A binder for this site on prefoldin subunit alpha had to cover a helical surface where leucine and isoleucine side chains lie among acidic, basic and amide groups. The chemical problem was to fit a surface that is partly oily and partly polar, with opposite charges close together. Every statement about binding here rests on a computed assessment of predicted structures, and neither structures nor outcomes were measured.

Target sequence: MSTEIHTYKTASELVKELDDEISRIKSLLGDYLRRLDEVRVKLEKMKKTQEALTKLTGGKVTGIKASQDSQVLDLMGLRVVVNASPEEEASTLEESIKTLQDKLNTLQRVRKALEPLSTLEEAGTSITVVKNDGIPTKILLKL

Starting minibinder, 65 residues: GPPRTVKKDDPRYRKSLRRYMAAFESDEDSEEAREGARMYTLDDGGFVLFDSVEDMEEYQERQAQ

A model of the two together, with the target as the first chain:
């Protein structure tokens, strides 16, 4: 958990920084979703191959075991997966996408809540924002 | 209408994934992008499609509590 405090002279500075963060998260989501689609293509091909072999053998071969089994290692608290299956790759991406989606939605709600403040541009105004893990959670206004 | 769920084993899953992906492209006027903006990802990797963005946002708010 990371807590940061930032002070902005104008609502425009705050909104710009928030828009930049939202844009960055959208770019990551797009990238991770493209990767997930590629992994899902692999999974679909594996399913079709298995179905074909099952049909050819009259049901006697119902599964294909990969020539390399995946392994999970714990290196000083770091989880290392060796030879990750497409299922493991997809699960990893899905977890990351869910986390990024939740953060994006939270930031977008904050962005909407700050719309009324976008007109505060008077000298002497300050906006102090408390962020937890990059997400604004508290705002102190000095008008 | 009630939200619709697309599970990971659904033959239409990749189409749903592409709709969601489209919501993060610069061309937000496409039909796919508008549909993607109304989608929510589940912990198991599936999707829920809502009738409106407001319904999706309300659902997300309840999940965050």
């Amino acid at each position: 958990m990371s807590t940061e405090i930032h002070t902005y002279k104008t609502a425009s500075e705050l909104v710009k920084e928030l828009d930049d963060e939202i844009s960055r998260i959208k770019s990551l989501l797009g990238d991770y979703l493209r990767r997930l689609d590629e992994v899902r293509v692999k999974l679909e091909k594996m399913k079709k191959t298995q179905e074909a072999l099952t049909k050819l053998t009259g049901g006697k071969v119902t599964g294909i075991k990969a020539s390399q089994d995946s392994q999970v290692l714990d290196l000083m608290g770091l989880r290392v997966v060796v030879n990750a299956s497409p299922e493991e790759e997809a699960s990893t991406l899905e977890e990351s996408i869910k986390t990024l989606q939740d953060k994006l939605n939270t930031l977008q709600r904050v962005r909407k809540a700050l719309e009324p403040l976008s007109t505060l541009e008077e000298a002497g105004t300050s906006i102090t924002v408390v962020k937890n893990d990059g997400i604004p959670t508290k705002i102190l206004l000095k008008l | 209408g009630p939200p619709r769920t697309v599970k990971k084993d659904d033959p239409r899953y990749r189409k749903s994934l592409r709709r969601y992906m489209a919501a993060f492209e610069s061309d937000e006027d496409s039909e796919e992008a508008r549909e993607g903006a109304r989608m929510y990802t589940l912990d198991d990797g599936g999707f829920v499609l809502f009738d409106s963005v407001e319904d999706m946002e309300e659902y997300q708010e309840r999940q965050a509590q």

In the starting model, the binder's first helix presented Y13, R14, L17, R18, Y20, M21 and F24 to the target. Loop residue K8, Y40 on the second strand, and E57 and Q60 on the third helix completed the interface. Each variant was made from the best design up to that point, called the template.

The variant M21R/T41L/E61A was predicted to bind far better than the start. On the second strand, T41 had only grazed the target, whereas L41 rested against target I97 and K98 and made a backbone hydrogen bond to Q101. Its neighbor Y40 gained contact with target Q101 and a hydrogen bond to D102. R21 lay against target L33 and R34 as the methionine had, despite sharing the charge of R34, and position 61 stayed at the fringe near target R109. Better nonpolar packing at position 41 was a plausible cause, although no change was tested alone. This variant became the template.

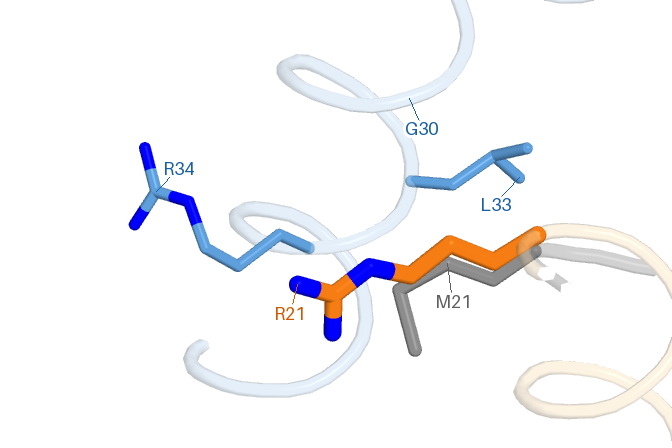
M21R beside target G30, L33 and R34, with the old side chain in gray, the new one in orange and target residues in blue. Dashes in these pictures mark polar contacts in a single prediction; the text goes by what most predictions agree on, which may be fewer bonds.

Y13K/R14E was strongly disfavored by the calculation, which could not place the binder reliably. In the template, Y13 leaned on target R40, and R14 formed salt bridges with target D37 and E44. Each change would bring like charges together, so repulsion was a likely explanation.

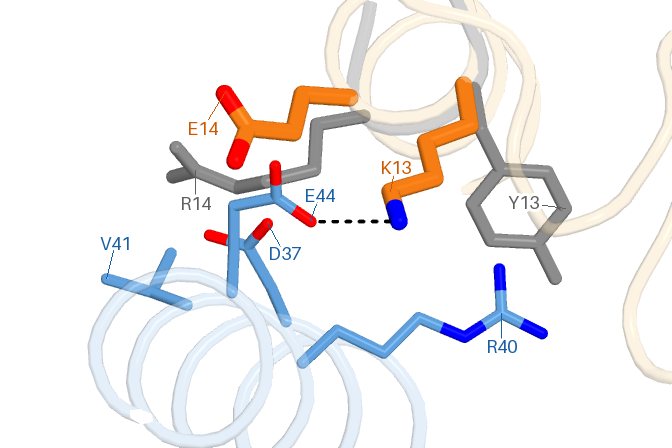
Y13K and R14E with target D37, R40, V41 and E44.

K8H gave a poorer predicted binder. The loop lysine had made a salt bridge with target E94 and a backbone hydrogen bond to target R40, while histidine simply lay against R40. Binder R14 also lost its bridge to target E44. A shorter, mostly neutral side chain apparently gave up more than it gained by removing a positive charge near R40.

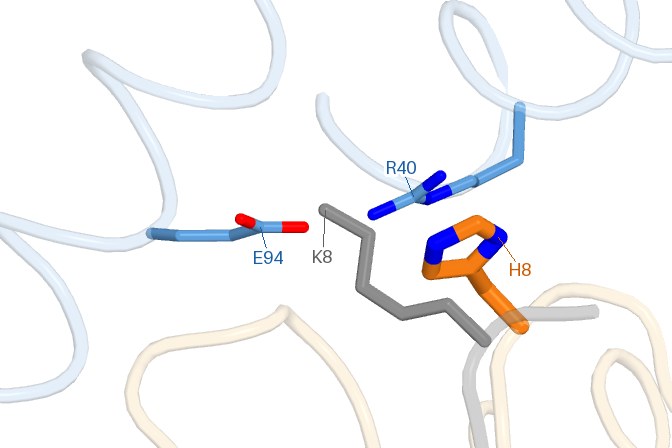
K8H with target R40 and E94.

With F24K, the design was predicted to bind much worse. The phenylalanine ring had sat among target K26, L29, L33 and L104. Lysine kept contact with L33 and hydrogen-bonded to target Q101 but left the rest of that patch, and binder Y40 lost its contacts with target Q101 and D102. New contacts elsewhere, including binder E25 against target G30, did not seem to offset the lost nonpolar burial.

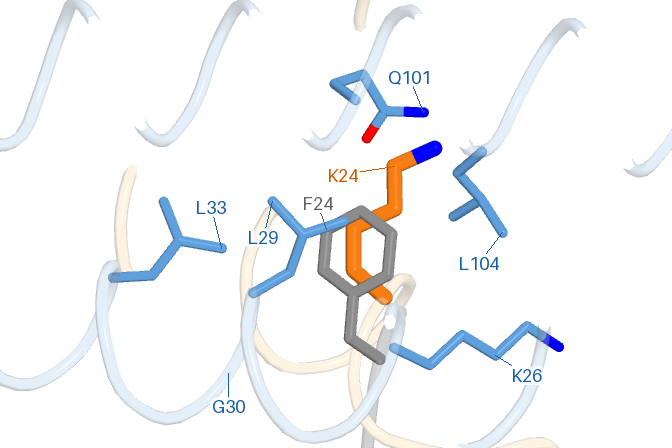
F24K among target K26, L29, G30, L33, Q101 and L104.

F24M was a far poorer predicted binder than the template. Methionine still reached target L29 and L104 but no longer K26 or L33, and binder Y40 again let go of target Q101 and D102. Hydrophobicity alone therefore appeared insufficient, and the broad, rigid ring probably filled this patch better than a flexible chain could.

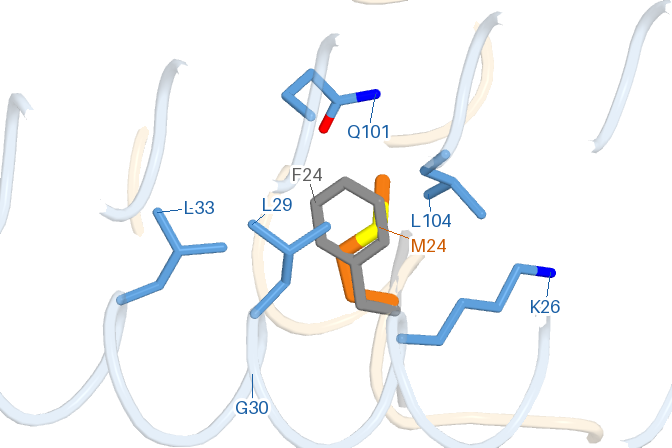
F24M among target K26, L29, G30, L33, Q101 and L104.

The calculation heavily disfavored L17D/Y40I/G45E and gave no dependable bound arrangement. L17 had rested on target L36 and D37, where aspartate would face both a nonpolar group and another acid. Isoleucine at binder position 40 lacked a hydroxyl to offer target D102, and G45E added an acid on the third strand near target E94. Any of these could have contributed.

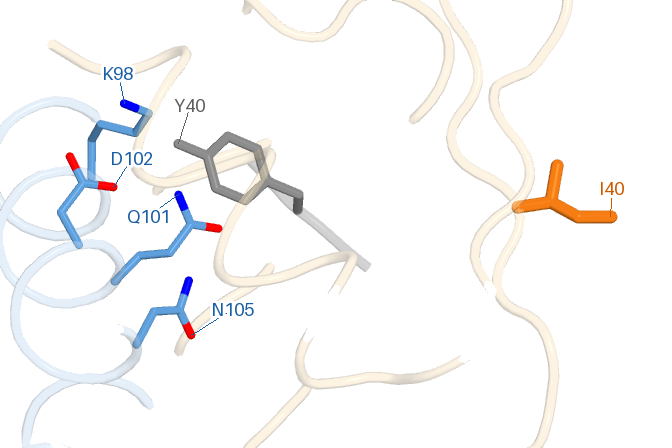
Y40I, with the variant laid onto the template's pose, near target K98, Q101, D102 and N105.

R14L/L17D/L41K was predicted to bind far worse, and its position on the target was uncertain. It removed the arginine that paired with target D37 and E44. It also put charges in place of the leucines that met target L36 and I97, so charge pairing and nonpolar contact were probably damaged together.

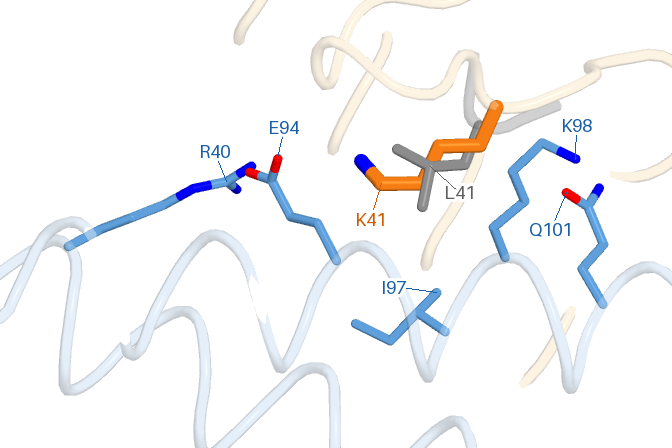
L41K with target R40, E94, I97, K98 and Q101.

L17K/M56V came out as a much poorer predicted binder, without a trustworthy model of the complex. M56, on the third helix, had only brushed target N105, whereas L17 lay directly against target L36 and D37. That made L17K the likelier cause, even with an acid nearby for lysine to pair with, but the changes were not separated.

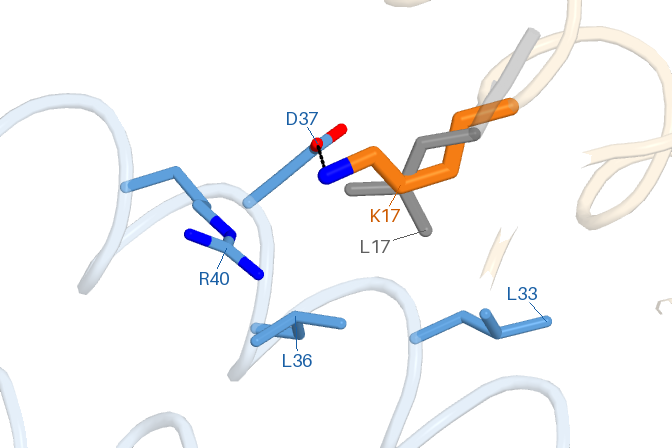
L17K with target L33, L36, D37 and R40.

K8E/R21I was sharply disfavored, and no reliable contacts could be read from its model. Glutamate reversed the charge that had paired with target E94. Isoleucine put a short, branched side chain where arginine had stretched along target L33 and R34. The charge reversal was a reasonable suspect given K8H, though the share due to position 21 remained unknown.

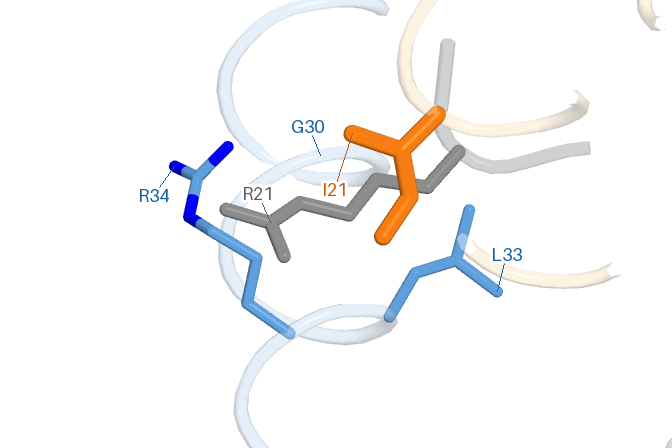
R21I with target G30, L33 and R34.

F24E was predicted to bind far worse, with no convincing placement on the target. The change exchanged the ring for a carboxylate beside target L29, L33 and L104, where shedding water would be costly. Together with the lysine and methionine variants, it suggested that this patch preferred a large, flat, nonpolar group.

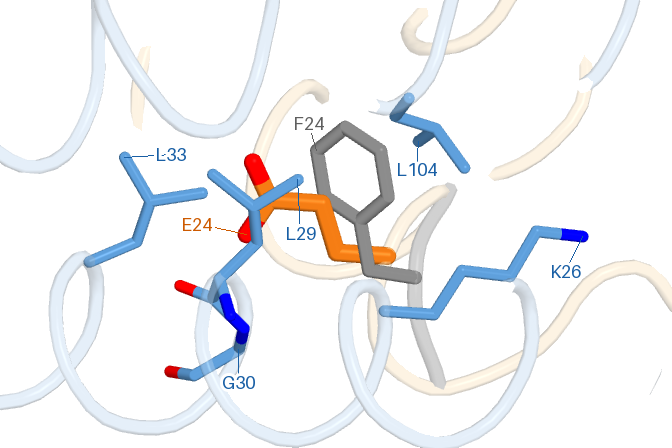
F24E, overlaid on the template's pose, with target K26, L29, G30, L33 and L104.

For K8Y/L17Q/L41S, the result was a far poorer predicted binder whose pose remained unresolved. Tyrosine could not reproduce the salt bridge from K8 to target E94. Glutamine and serine put polar groups where leucines had covered target L36 and I97, presumably weakening the hold of both the helix and the strand.

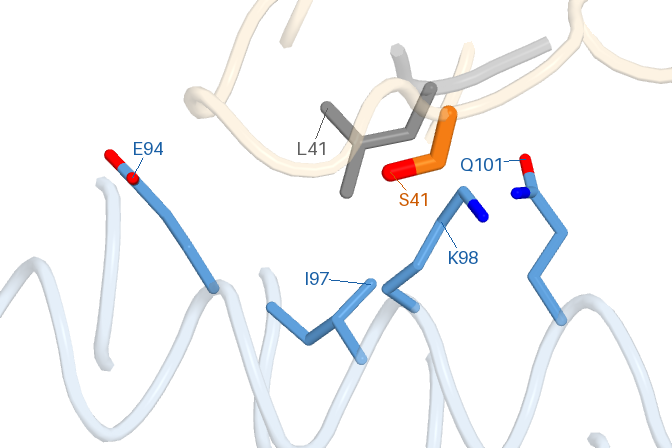
L41S, superposed on the template's pose, with target E94, I97, K98 and Q101.

R14K/D43A was disfavored by a wide margin. Although it kept the positive charge, K14 made no lasting contact with the target, where arginine had bridged D37 and E44. In a binder loop, A43 still touched target K98 but lost the aspartate's salt bridge to it. A new bridge from binder R21 to target D37 did not compensate. The reach and forked tip of arginine may have mattered at position 14, but the lost pairing at 43 could also have been responsible.

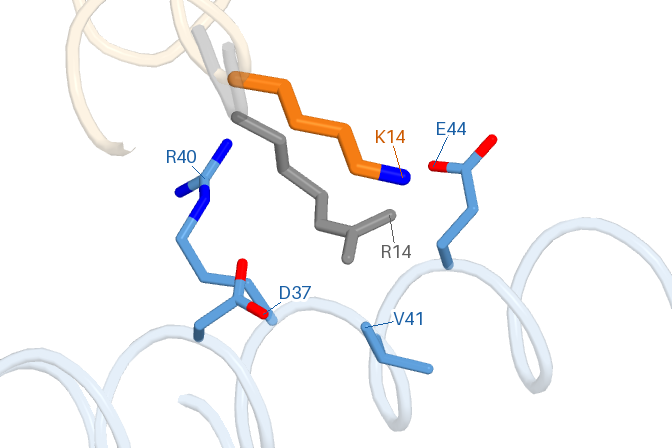
R14K with target D37, R40, V41 and E44.

Y13R/R14Y/L17A was predicted to bind much worse and could not be positioned with confidence. Along the first helix, it set a positive charge by target R40, removed the charged partner of target D37 and E44, and shortened the side chain covering target L36. Each was a plausible liability.

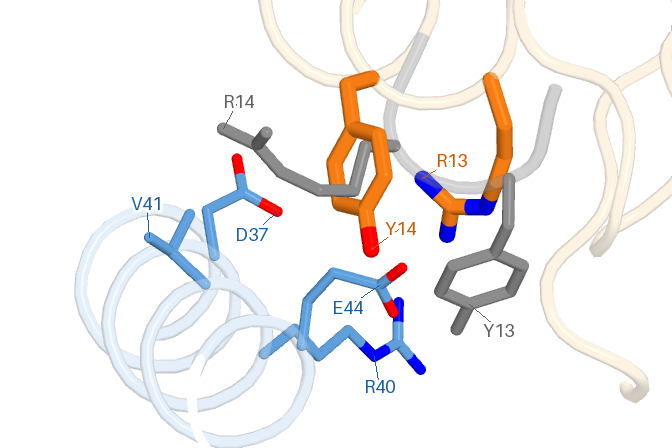
Y13R and R14Y with target D37, R40, V41 and E44.

The calculation strongly disfavored R14K/Y20I/Q60E, leaving its binding geometry in doubt. In the template, Y20 lay against target L33 and hydrogen-bonded to Q101, a double role that isoleucine could not fill. Q60 had touched target N105 and hydrogen-bonded to R109. Glutamate might have suited that arginine, but any benefit was hidden in a variant that also lost Y20 and R14.

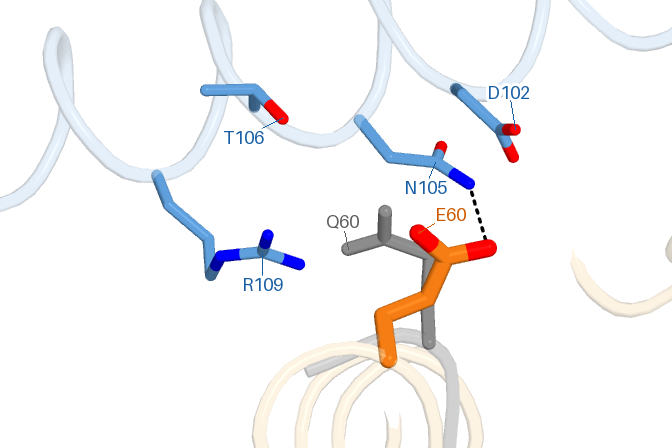
Q60E with target D102, N105, T106 and R109.

L41M/L42D was predicted to bind better. M41 kept the leucine's contacts with target I97 and K98 and the backbone hydrogen bond to Q101, and it also reached target E94. Position 42 only skimmed target K98 before and after. Binder L17 gained contact with target L33, while Q60 drew away from target N105. Methionine's longer reach may have helped, as may an acid in the vicinity of K98. Both changes were carried into the new template.

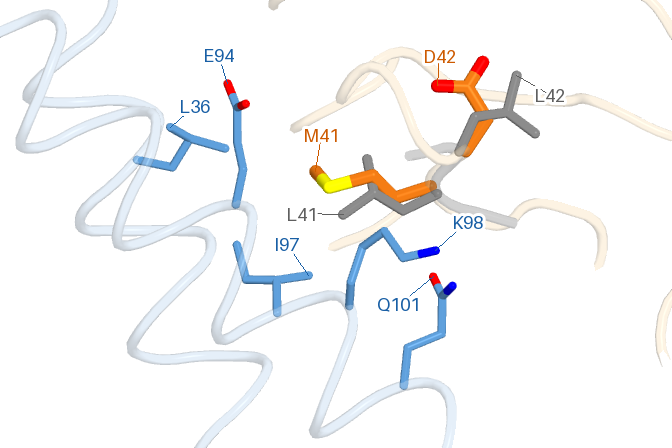
L41M and L42D with target L36, E94, I97, K98 and Q101.

Against this template, L17A/F24A/M41A was a far poorer predicted binder and yielded no credible complex. The original side chains had together covered target L29, L33, L36, I97 and L104. Cutting them back to methyl groups probably removed much of the nonpolar core of the interface.

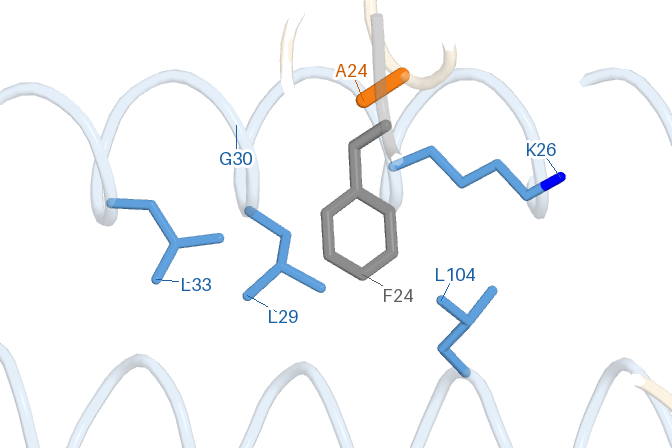
F24A with target K26, L29, G30, L33 and L104.

Y13D/D44R was disfavored by the calculation. D13 formed a salt bridge with target R40, on which the tyrosine had rested, and binder loop position 44 lost its faint contact with target E94. The surroundings also shifted: binder K8 and L17 settled against target R40, but K8 lost its backbone hydrogen bond there, R14 lost its contact with that arginine, and M41 left target K98. The new ion pair seemed not to repay this rearrangement, whichever change drove it.

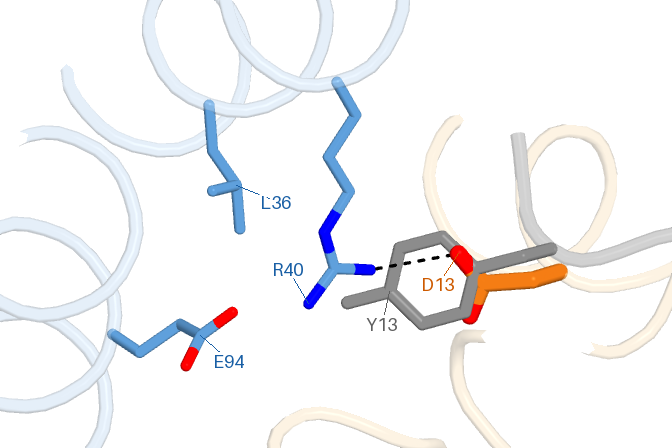
Y13D with target L36, R40 and E94.

R14P/Y20R was predicted to bind far worse, and the model offered no firm placement. Proline removed the bridges to target D37 and E44 and may have distorted the first helix. Arginine at position 20 brought a charge to where the tyrosine ring had met target L33.

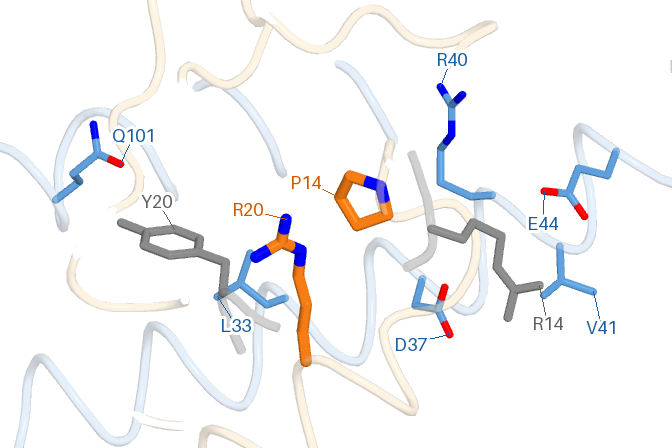
R14P and Y20R, laid onto the template's pose, with target L33, D37, R40, V41, E44 and Q101.

Q60A was favored by the calculation and became the template. The glutamine had by then been making only glancing contact with target N105. Alanine sat against that residue, and neighboring binder A61 came to rest on target R109. A small, helix-favoring side chain probably let the third helix approach more closely.

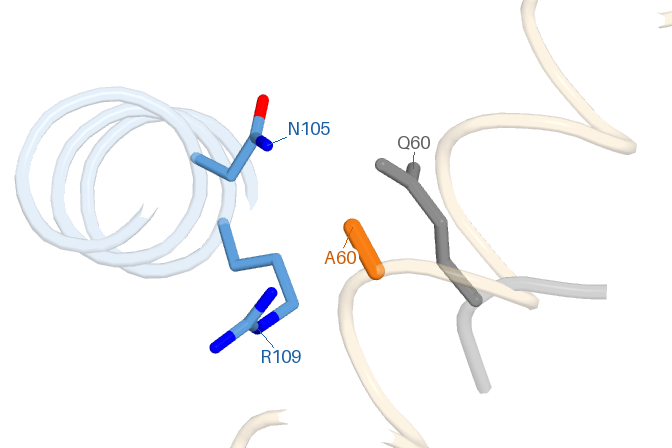
Q60A with target N105 and R109.

This variant ranked best overall. It differed from the start by M21R/T41M/L42D/Q60A/E61A, was predicted to bind far better, and had a confidently modelled interface.

Final sequence: GPPRTVKKDDPRYRKSLRRYRAAFESDEDSEEAREGARMYMDDDGGFVLFDSVEDMEEYAARQAQ

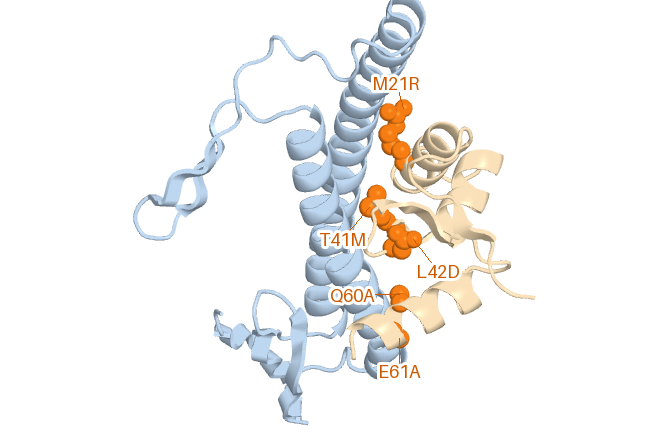
The whole final complex, with the target in pale blue, the binder in pale orange and side chains that differ from the start as orange spheres.

Taken together, the predictions favored a nonpolar core flanked by matched charges. The clearest preference was for phenylalanine at binder position 24, over target L29, L33 and L104. The best design completed that core with leucine at 17 and a long nonpolar side chain, methionine, at 41, although those positions were changed only alongside others. Tyrosines at 20 and 40 combined surface contact with hydrogen bonds to target Q101 and D102, Y13 rested on target R40, and R21 extended along target L33 and R34.

Around the core, the calculation favored lysine at binder position 8 for target E94 and, on evidence from combined changes, arginine at 14 for target D37 and E44. Binder E57 paired with target K112 but was never varied. Small residues suited the third helix where it faced target N105 and R109, with direct support for alanine at 60. The predictions argued against shrinking the core side chains or making them polar or charged, against reversing the charges at 8 and 14, and against assuming that a new hydrogen bond or salt bridge would make up for a well-seated aromatic ring.